Student: The target is a cupin from Burkholderiales: MDIEAFKRKLIADGYLEIVEKTIEPNHVIDLHSHPYDVRALVLAGSATIACSGEAPRVYQAGDILEVEAGREHTEHYGPDGYSFLVGRRHRG

The starting design is a 75-residue minibinder: QRRRRRRRLPFEVEMEDRDGRPVTVSFLVDPSGRPYAVFQDGRLRNVVYVPPDARDPEAAGRRAARRAVDSGDPL

Computed backbone of the complex, before any changes:
């Protein structure tokens, strides 16, 4: 995936807060939600994201994940470190 | 004591997260000349991009960094 093309698409679709993040190995975020839509591209490593009421799904480099505003989920980050590009679309 | 004009880049500012904890935000320029901000928020390293075509890139960068610091989440 071309990162610059992904950023341009994020902007075109209203995901105007763009943040690249690097997360330490094996990080866990318990059940939570946020008030914005997320569209993220995995750049390296892996993450397991489990939205409430759904089976967990593994995302690896090149995968795109989406979580709607208000959707409860957990996050389990893999053993090799992790980075991804997050676009956030604020309601408001 | 030497008076210095504020350097546009790189420079650092202190911000507070939504819990009142201090966060140091560094403002830098990428190889293409686009300004960005970097900060560590607990276990997360964040790189925040300034909107393209911002009329005042420093002000836009501070606003973008402020929003990112306030969120505090990986996603």
């Amino acid at each position: 995936m071309d990162i610059e093309a992904f950023k341009r698409k994020l902007i075109a679709d209203g995901y105007l807060e763009i943040v690249e993040k690097t997360i330490e190995p094996n990080h866990v975020i318990d059940l939570h939600s946020h008030p914005y839509d997320v569209r993220a591209l995995v750049l390296a490593g892996s993450a397991t994201i489990a939205c409430s009421g759904e089976a967990p799904r593994v995302y690896q480099a090149g995968d795109i994940l989406e979580v709607e505003a208000g959707r409860e989920h957990t996050e389990h980050y893999g053993p090799d470190g992790y980075s991804f590009l997050v676009g956030r679309r604020h309601r408001g | 004591q030497r008076r210095r004009r504020r350097r546009r880049l790189p420079f650092e500012v202190e911000m507070e997260d939504r819990d009142g904890r201090p966060v140091t935000v560094s403002f830098l320029v990428d190889p293409s000349g686009r300004p960005y901000a970097v900060f560590q928020d607990g276990r997360l390293r964040n790189v925040v991009y300034v909107p393209p075509d911002a009329r005042d890139p420093e002000a836009a960068g501070r606003r973008a960094a402020r929003r990112a610091v306030d969120s505090g989440d990986p996603l």

What is the site like?

Tutor: The target offers a strand from Leu16 to Ile23, with Lys7 and Ile11 on a nearby helix. The site also includes hydrophobic Val38, Leu65 and Phe84, along with Tyr36 and Arg88. Every structure and binding effect we discuss is predicted by computation, not measured.

Student: What comes of mutating the binder's Asn46 to Ala, Val47 to Glu and Pro74 to Ala?

Tutor: The design ranks far higher and becomes the parent, the running best on which the next step builds. The start has no reliable placement, but now binder Glu47 pairs backbones with target Ile18 and forms a salt bridge to Lys7. Ala46 rests on target Val19, while Ala74 touches target His32 and hydrogen-bonds through its backbone to Lys21 and Arg88. No single mutation can take the credit.

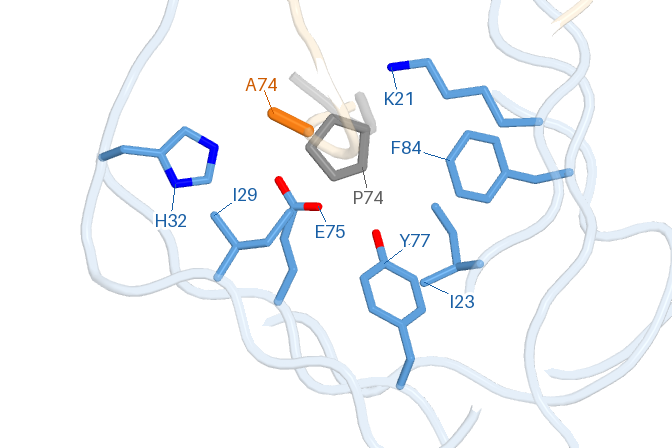
Pro74 to Ala, with the old side chain gray, the new one orange and target residues, including Lys21 and His32, blue. Throughout, dashed lines are the polar contacts of just the one model drawn; the text counts only contacts that most of the models share.

Student: What about Glu47 to Arg with Asp73 to Glu?

Tutor: That ranks far lower, so the parent stays. No dependable pose emerges. Arginine would put a positive charge by target Lys7, a plausible cause, though replacing Asp73 may also disturb its contacts with target Ile23 and His27.

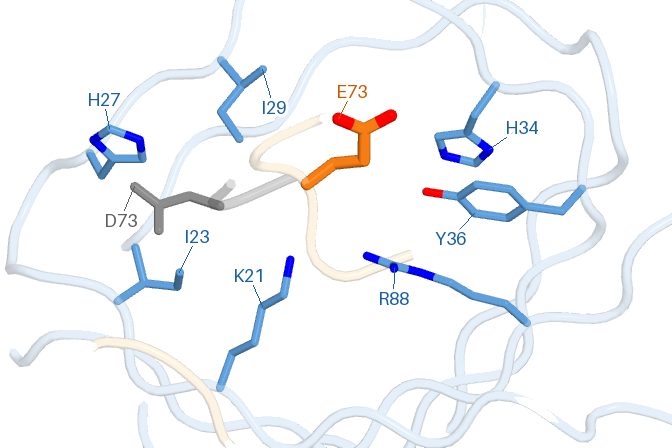
Asp73 to Glu, laid onto the parent's pose near target Ile23 and His27.

Student: And Arg45 to Tyr, Ala46 to Leu and Ala68 to Arg?

Tutor: This step ranks lower. Tyr45 keeps the backbone bond to target Glu20 and removes a positive charge near Lys7, but Arg68 brings one close to target Lys21 and Arg88. Leu46 meets target Glu17 instead of Val19, and binder Arg43 loses its pairing with target Thr22. Repulsion and added bulk may both contribute.

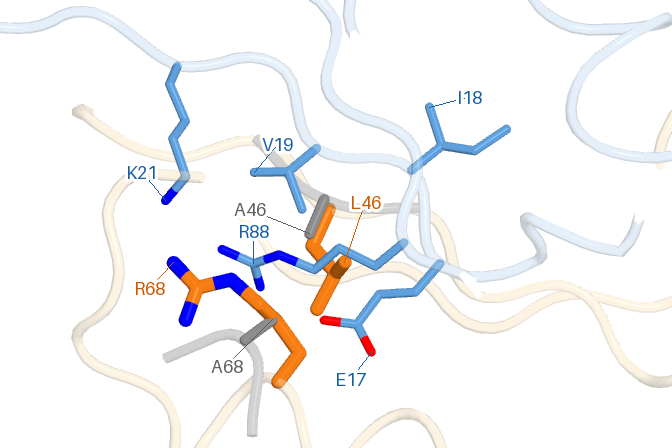
Ala68 to Arg and Ala46 to Leu, with target Glu17, Val19, Lys21 and Arg88.

Student: How do Glu47 to Val and Leu75 to Lys fare?

Tutor: They rank far lower, with no trustworthy placement. In the parent, the binder's terminal Leu75 nestles against target Val38, Leu65, Glu75 and Phe84. That largely hydrophobic pocket probably suits lysine poorly, and valine cannot form the salt bridge to target Lys7.

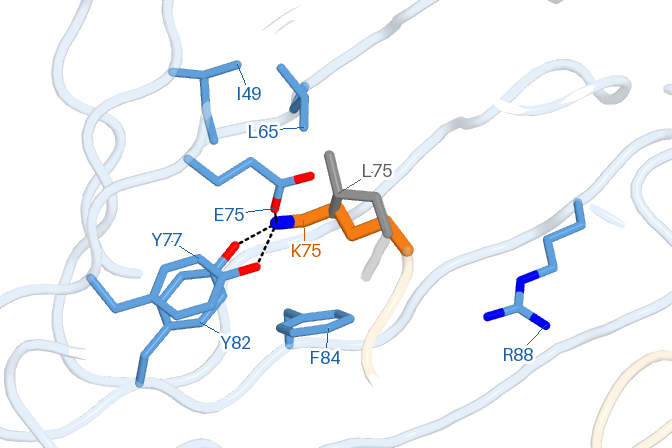
Leu75 to Lys, with target Leu65, Glu75 and Phe84.

Student: Suppose we change Leu44 to Gln and Val48 to Leu?

Tutor: The pair ranks higher and is carried forward. The partners are unchanged: target Val19 and Lys21 for position 44, and target Glu17 for 48. Binder Ala64 now also touches Glu17, while some contacts elsewhere disappear. Glutamine may suit a partly polar surface, but the contacts don't clearly explain the gain.

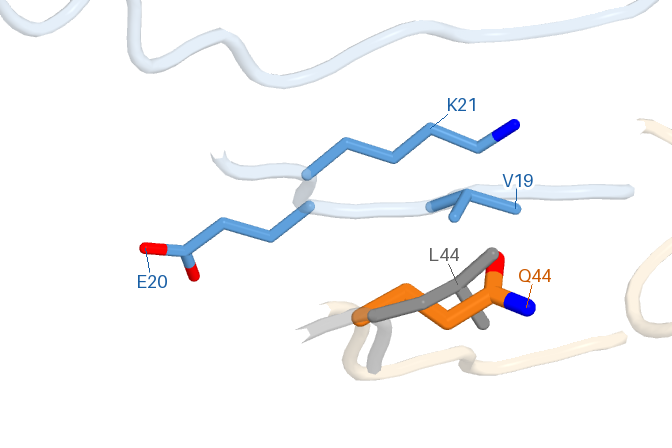
Leu44 to Gln beside target Val19, Glu20 and Lys21.

Student: What happens with Ala46 to Pro and Leu75 to Lys?

Tutor: The result ranks far lower and has no convincing pose. Ala46 only grazes the target, but proline lacks a backbone amide hydrogen and could distort the pairing strand. Lysine again replaces the pocket's leucine, so either mutation might be responsible.

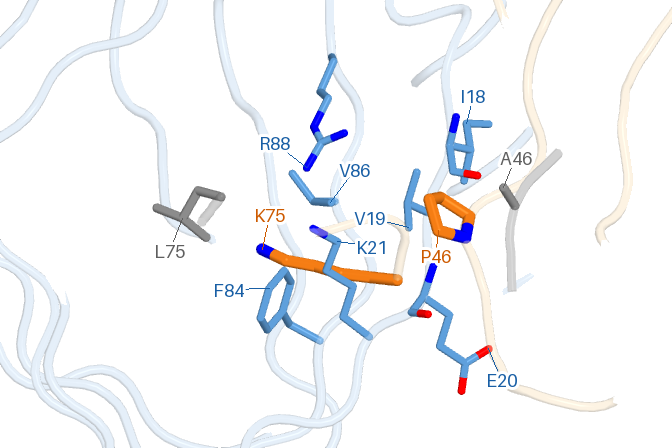
Leu75 to Lys and Ala46 to Pro, laid onto the parent's pose with target Ile18, Val19 and Phe84.

Student: And Leu48 to Val, Tyr49 to Glu and Gly72 to Arg?

Tutor: Together they rank far lower. Val48 and Arg72 keep their predecessors' contacts. Glu49 retains the backbone bond to target Leu16 but gives up the ring's packing against Ile11 and Leu16, and binder Pro51 leaves that patch too. Putting a charge where hydrophobic contact was is a likely cost.

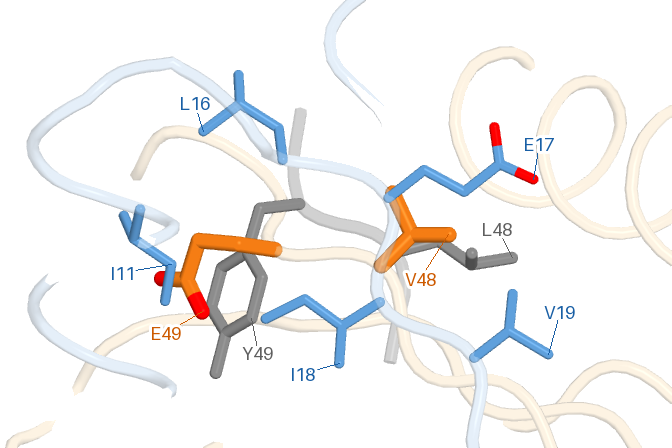
Tyr49 to Glu and Leu48 to Val, with target Ile11, Leu16 and Glu17.

Student: What do Arg34 to His and Gln44 to Ala do?

Tutor: They leave the design ranking far lower. Arg34 only brushes target Ile11 and Leu16, and histidine makes no lasting contact. Alanine scarcely reaches target Val19 and Lys21, where glutamine packs, and binder Ala64 loses target Glu17. Position 44 may need a longer side chain.

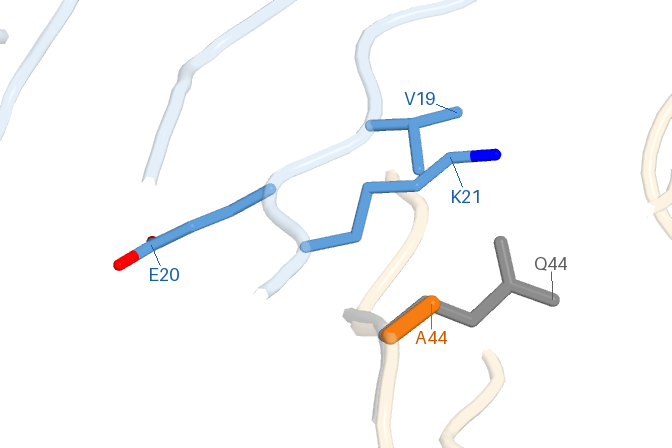
Gln44 to Ala beside target Val19, Glu20 and Lys21.

Student: How about Glu47 to Lys with Leu75 to Gly?

Tutor: This ranks far lower, and the binder shifts. Lys47 pairs with target Glu20 instead of Ile18, and the salt bridge is gone. Gly75 has no side chain for the pocket, and its backbone bonds to target His34 instead of Tyr36 and Arg88. Losing both anchors probably lets the strand slip.

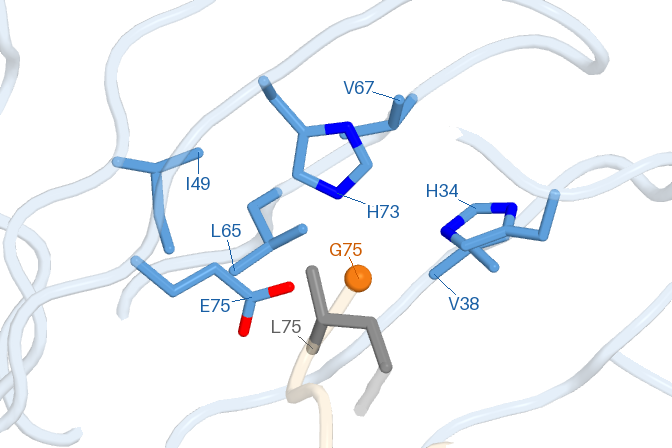
Leu75 to Gly, with target His34, Val38 and Leu65.

Student: Where do Leu48 to Val and Tyr49 to Phe land?

Tutor: Lower than the parent. Val48 still touches target Glu17, and Phe49 keeps target Ile11 and Leu16 while adding Ile18. These contacts don't account for the drop, which could come from the shorter side chain or the missing hydroxyl.

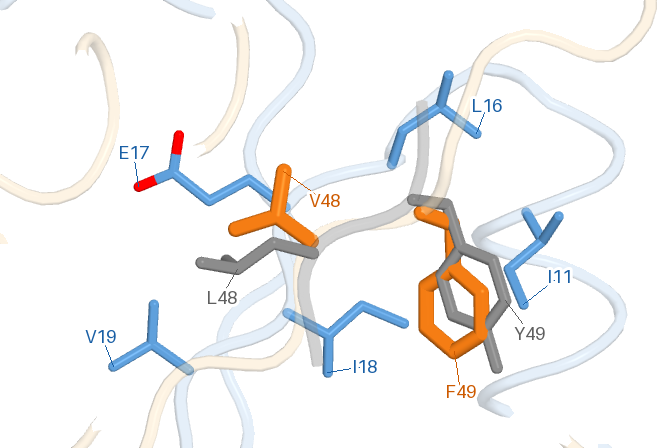
Tyr49 to Phe and Leu48 to Val, with target Ile11, Leu16, Glu17 and Ile18.

Student: And Glu47 to Val with Ala64 to Lys?

Tutor: That combination ranks far lower. Val47 preserves the backbone pairing with target Ile18 but not the bridge to Lys7. Lys64 loses alanine's contact with target Glu17, despite the opposite charges. New hydrogen bonds from binder Asp73 apparently fail to compensate.

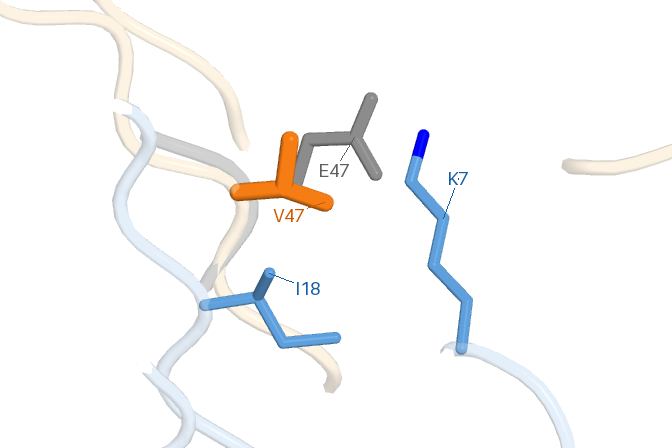
Glu47 to Val beside target Lys7 and Ile18.

Student: What follows from Gly72 to Asp and Asp73 to Glu?

Tutor: A design that ranks higher, and a new parent. Asp72 gives up glycine's backbone bond to target Lys21. Position 73 leaves target Ile23 and His27, and its backbone bonds to Lys21 and Arg88, while binder Ala74 gains target Tyr77. The rearranged, more acidic tail may suit this positive region. Glu73 also appears in the earlier loss with Arg47, so its context seems to matter.

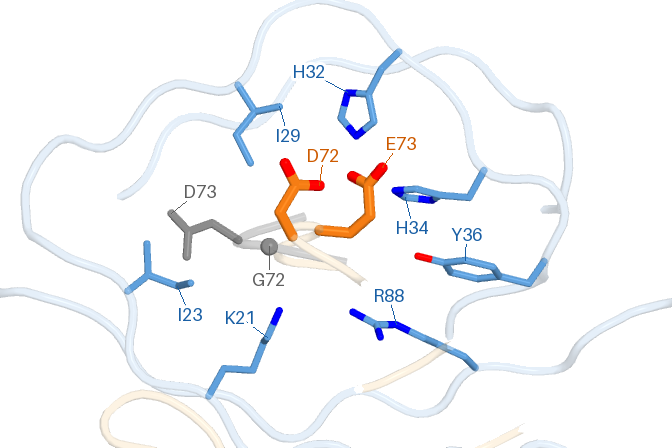
Asp73 to Glu and Gly72 to Asp, with target Lys21, Ile23 and Arg88.

Student: What about Gln44 to His and Ala74 to Tyr?

Tutor: This variant ranks lower. His44 keeps glutamine's partners, and Tyr74 adds target His27 and Ile29 to alanine's Ile23 and Tyr77. However, binder Arg67 loses its salt bridge to target Glu17, which may outweigh the extra packing.

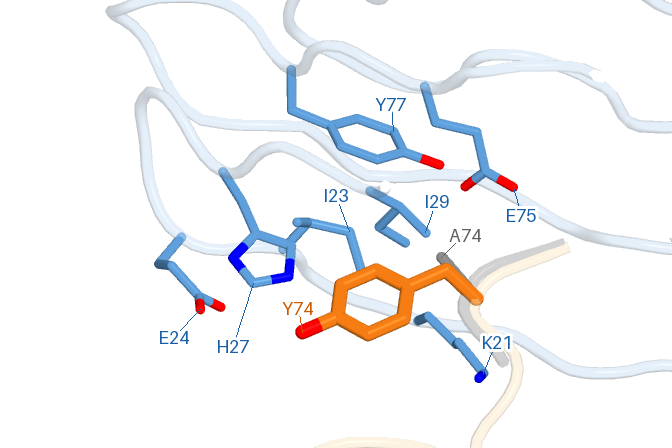
Ala74 to Tyr among target Ile23, His27, Ile29 and Tyr77.

Student: And Ala46 to Lys with Ala74 to Gln?

Tutor: The ranking is lower here too. Lys46 reaches target Val19 but brings its charge near Arg88. Gln74 trades target Ile23 and Tyr77 for His32 and backbone bonds to Lys21 and Arg88. Binder Arg67 loses its bonds to target Glu17 and His90, so both repulsion and rearrangement are plausible costs.

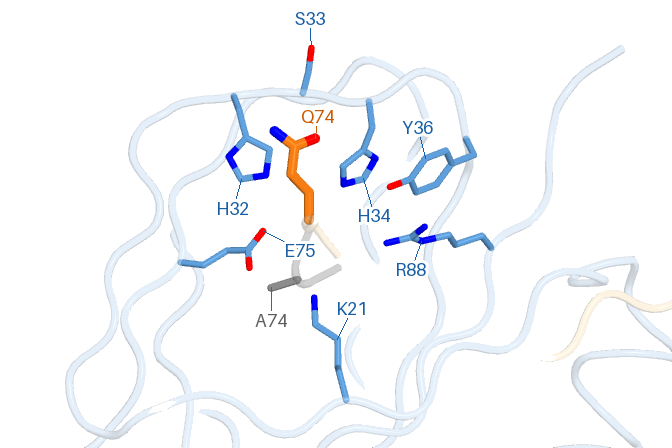
Ala74 to Gln, with target Lys21, His32 and Arg88.

Student: How do Glu47 to Ala, Tyr49 to Leu and Ala68 to Arg compare?

Tutor: They rank far lower than the parent. Ala47 cannot bridge to target Lys7, and Leu49 keeps target Ile11 and Leu16 but misses Ile18. Arg68 gains a salt bridge to target Glu17, yet again sits near Arg88, which may offset the benefit.

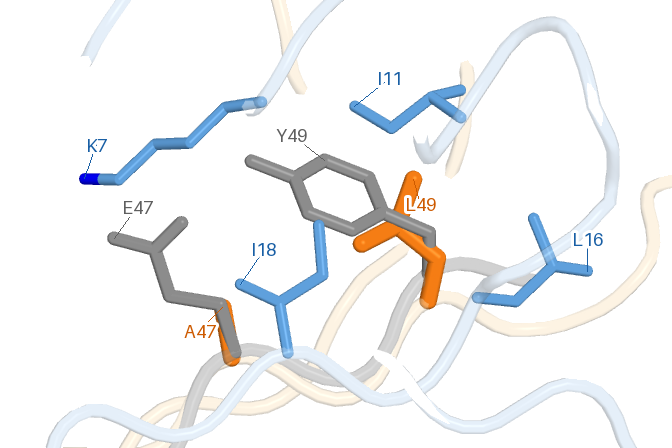
Tyr49 to Leu and Glu47 to Ala, with target Lys7, Ile11, Leu16 and Ile18.

Student: What of Arg43 to Met, Glu47 to Arg and Glu73 to Asp?

Tutor: That step ranks lower. Met43 loses the backbone pairing with target Thr22 and the salt bridge to Glu24, and Arg47 loses the bridge to target Lys7. Asp73 adds contacts with target His34 and Tyr36, perhaps softening the loss.

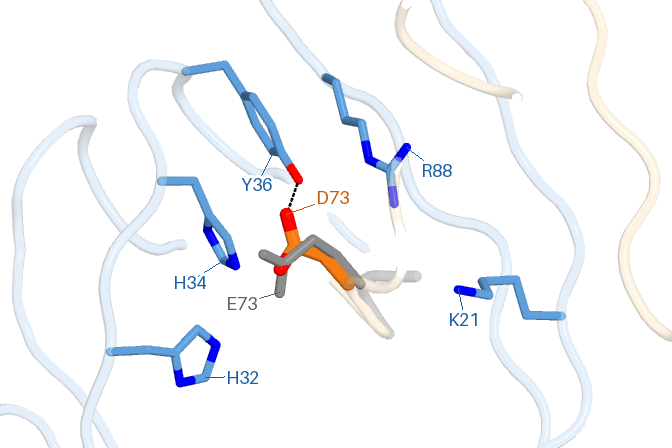
Glu73 to Asp, with target Lys21, His34, Tyr36 and Arg88.

Student: Which design comes out best?

Tutor: The parent carrying Gln44, Ala46, Glu47, Leu48, Asp72, Glu73 and Ala74. It ranks far higher than the start, and its interface is confidently predicted.

Its sequence is: QRRRRRRRLPFEVEMEDRDGRPVTVSFLVDPSGRPYAVFQDGRQRAELYVPPDARDPEAAGRRAARRAVDSDEAL

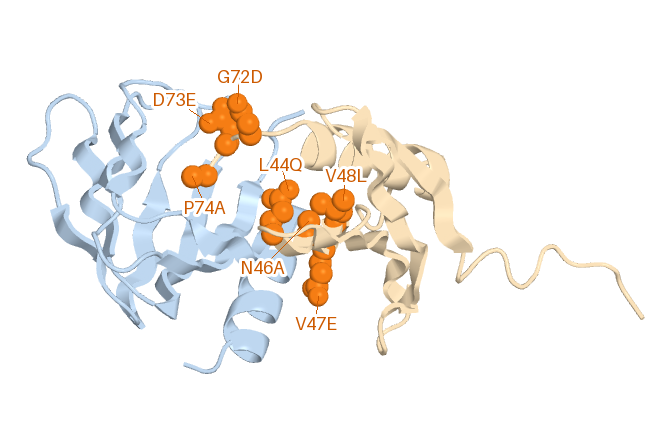
The whole final complex, with the target pale blue, the binder pale orange and side chains that differ from the start as orange spheres.

Student: So what does this target want from a binder?

Tutor: The predictions favor a paired strand and an anchored tail. Binder positions 43, 45, 47 and 49 pair backbones with target Thr22, Glu20, Ile18 and Leu16. Along that stretch, the favored side chains are glutamate at 47 for target Lys7, tyrosine at 49 for target Ile11, Leu16 and Ile18, glutamine at 44 and leucine at 48. Binder Arg43 and Arg67 complement target Glu24 and Glu17. The tail does best with acidic residues at 72 and 73, a small alanine at 74 and leucine at 75 in the hydrophobic pocket.

Since every step combines mutations, these individual preferences are inferences. With that caution, the predictions argue against removing the acid at 47, charging the side chain at 49 or 75, shrinking 44 or 75, putting proline or bulk at 46, and adding positive charge near target Arg88.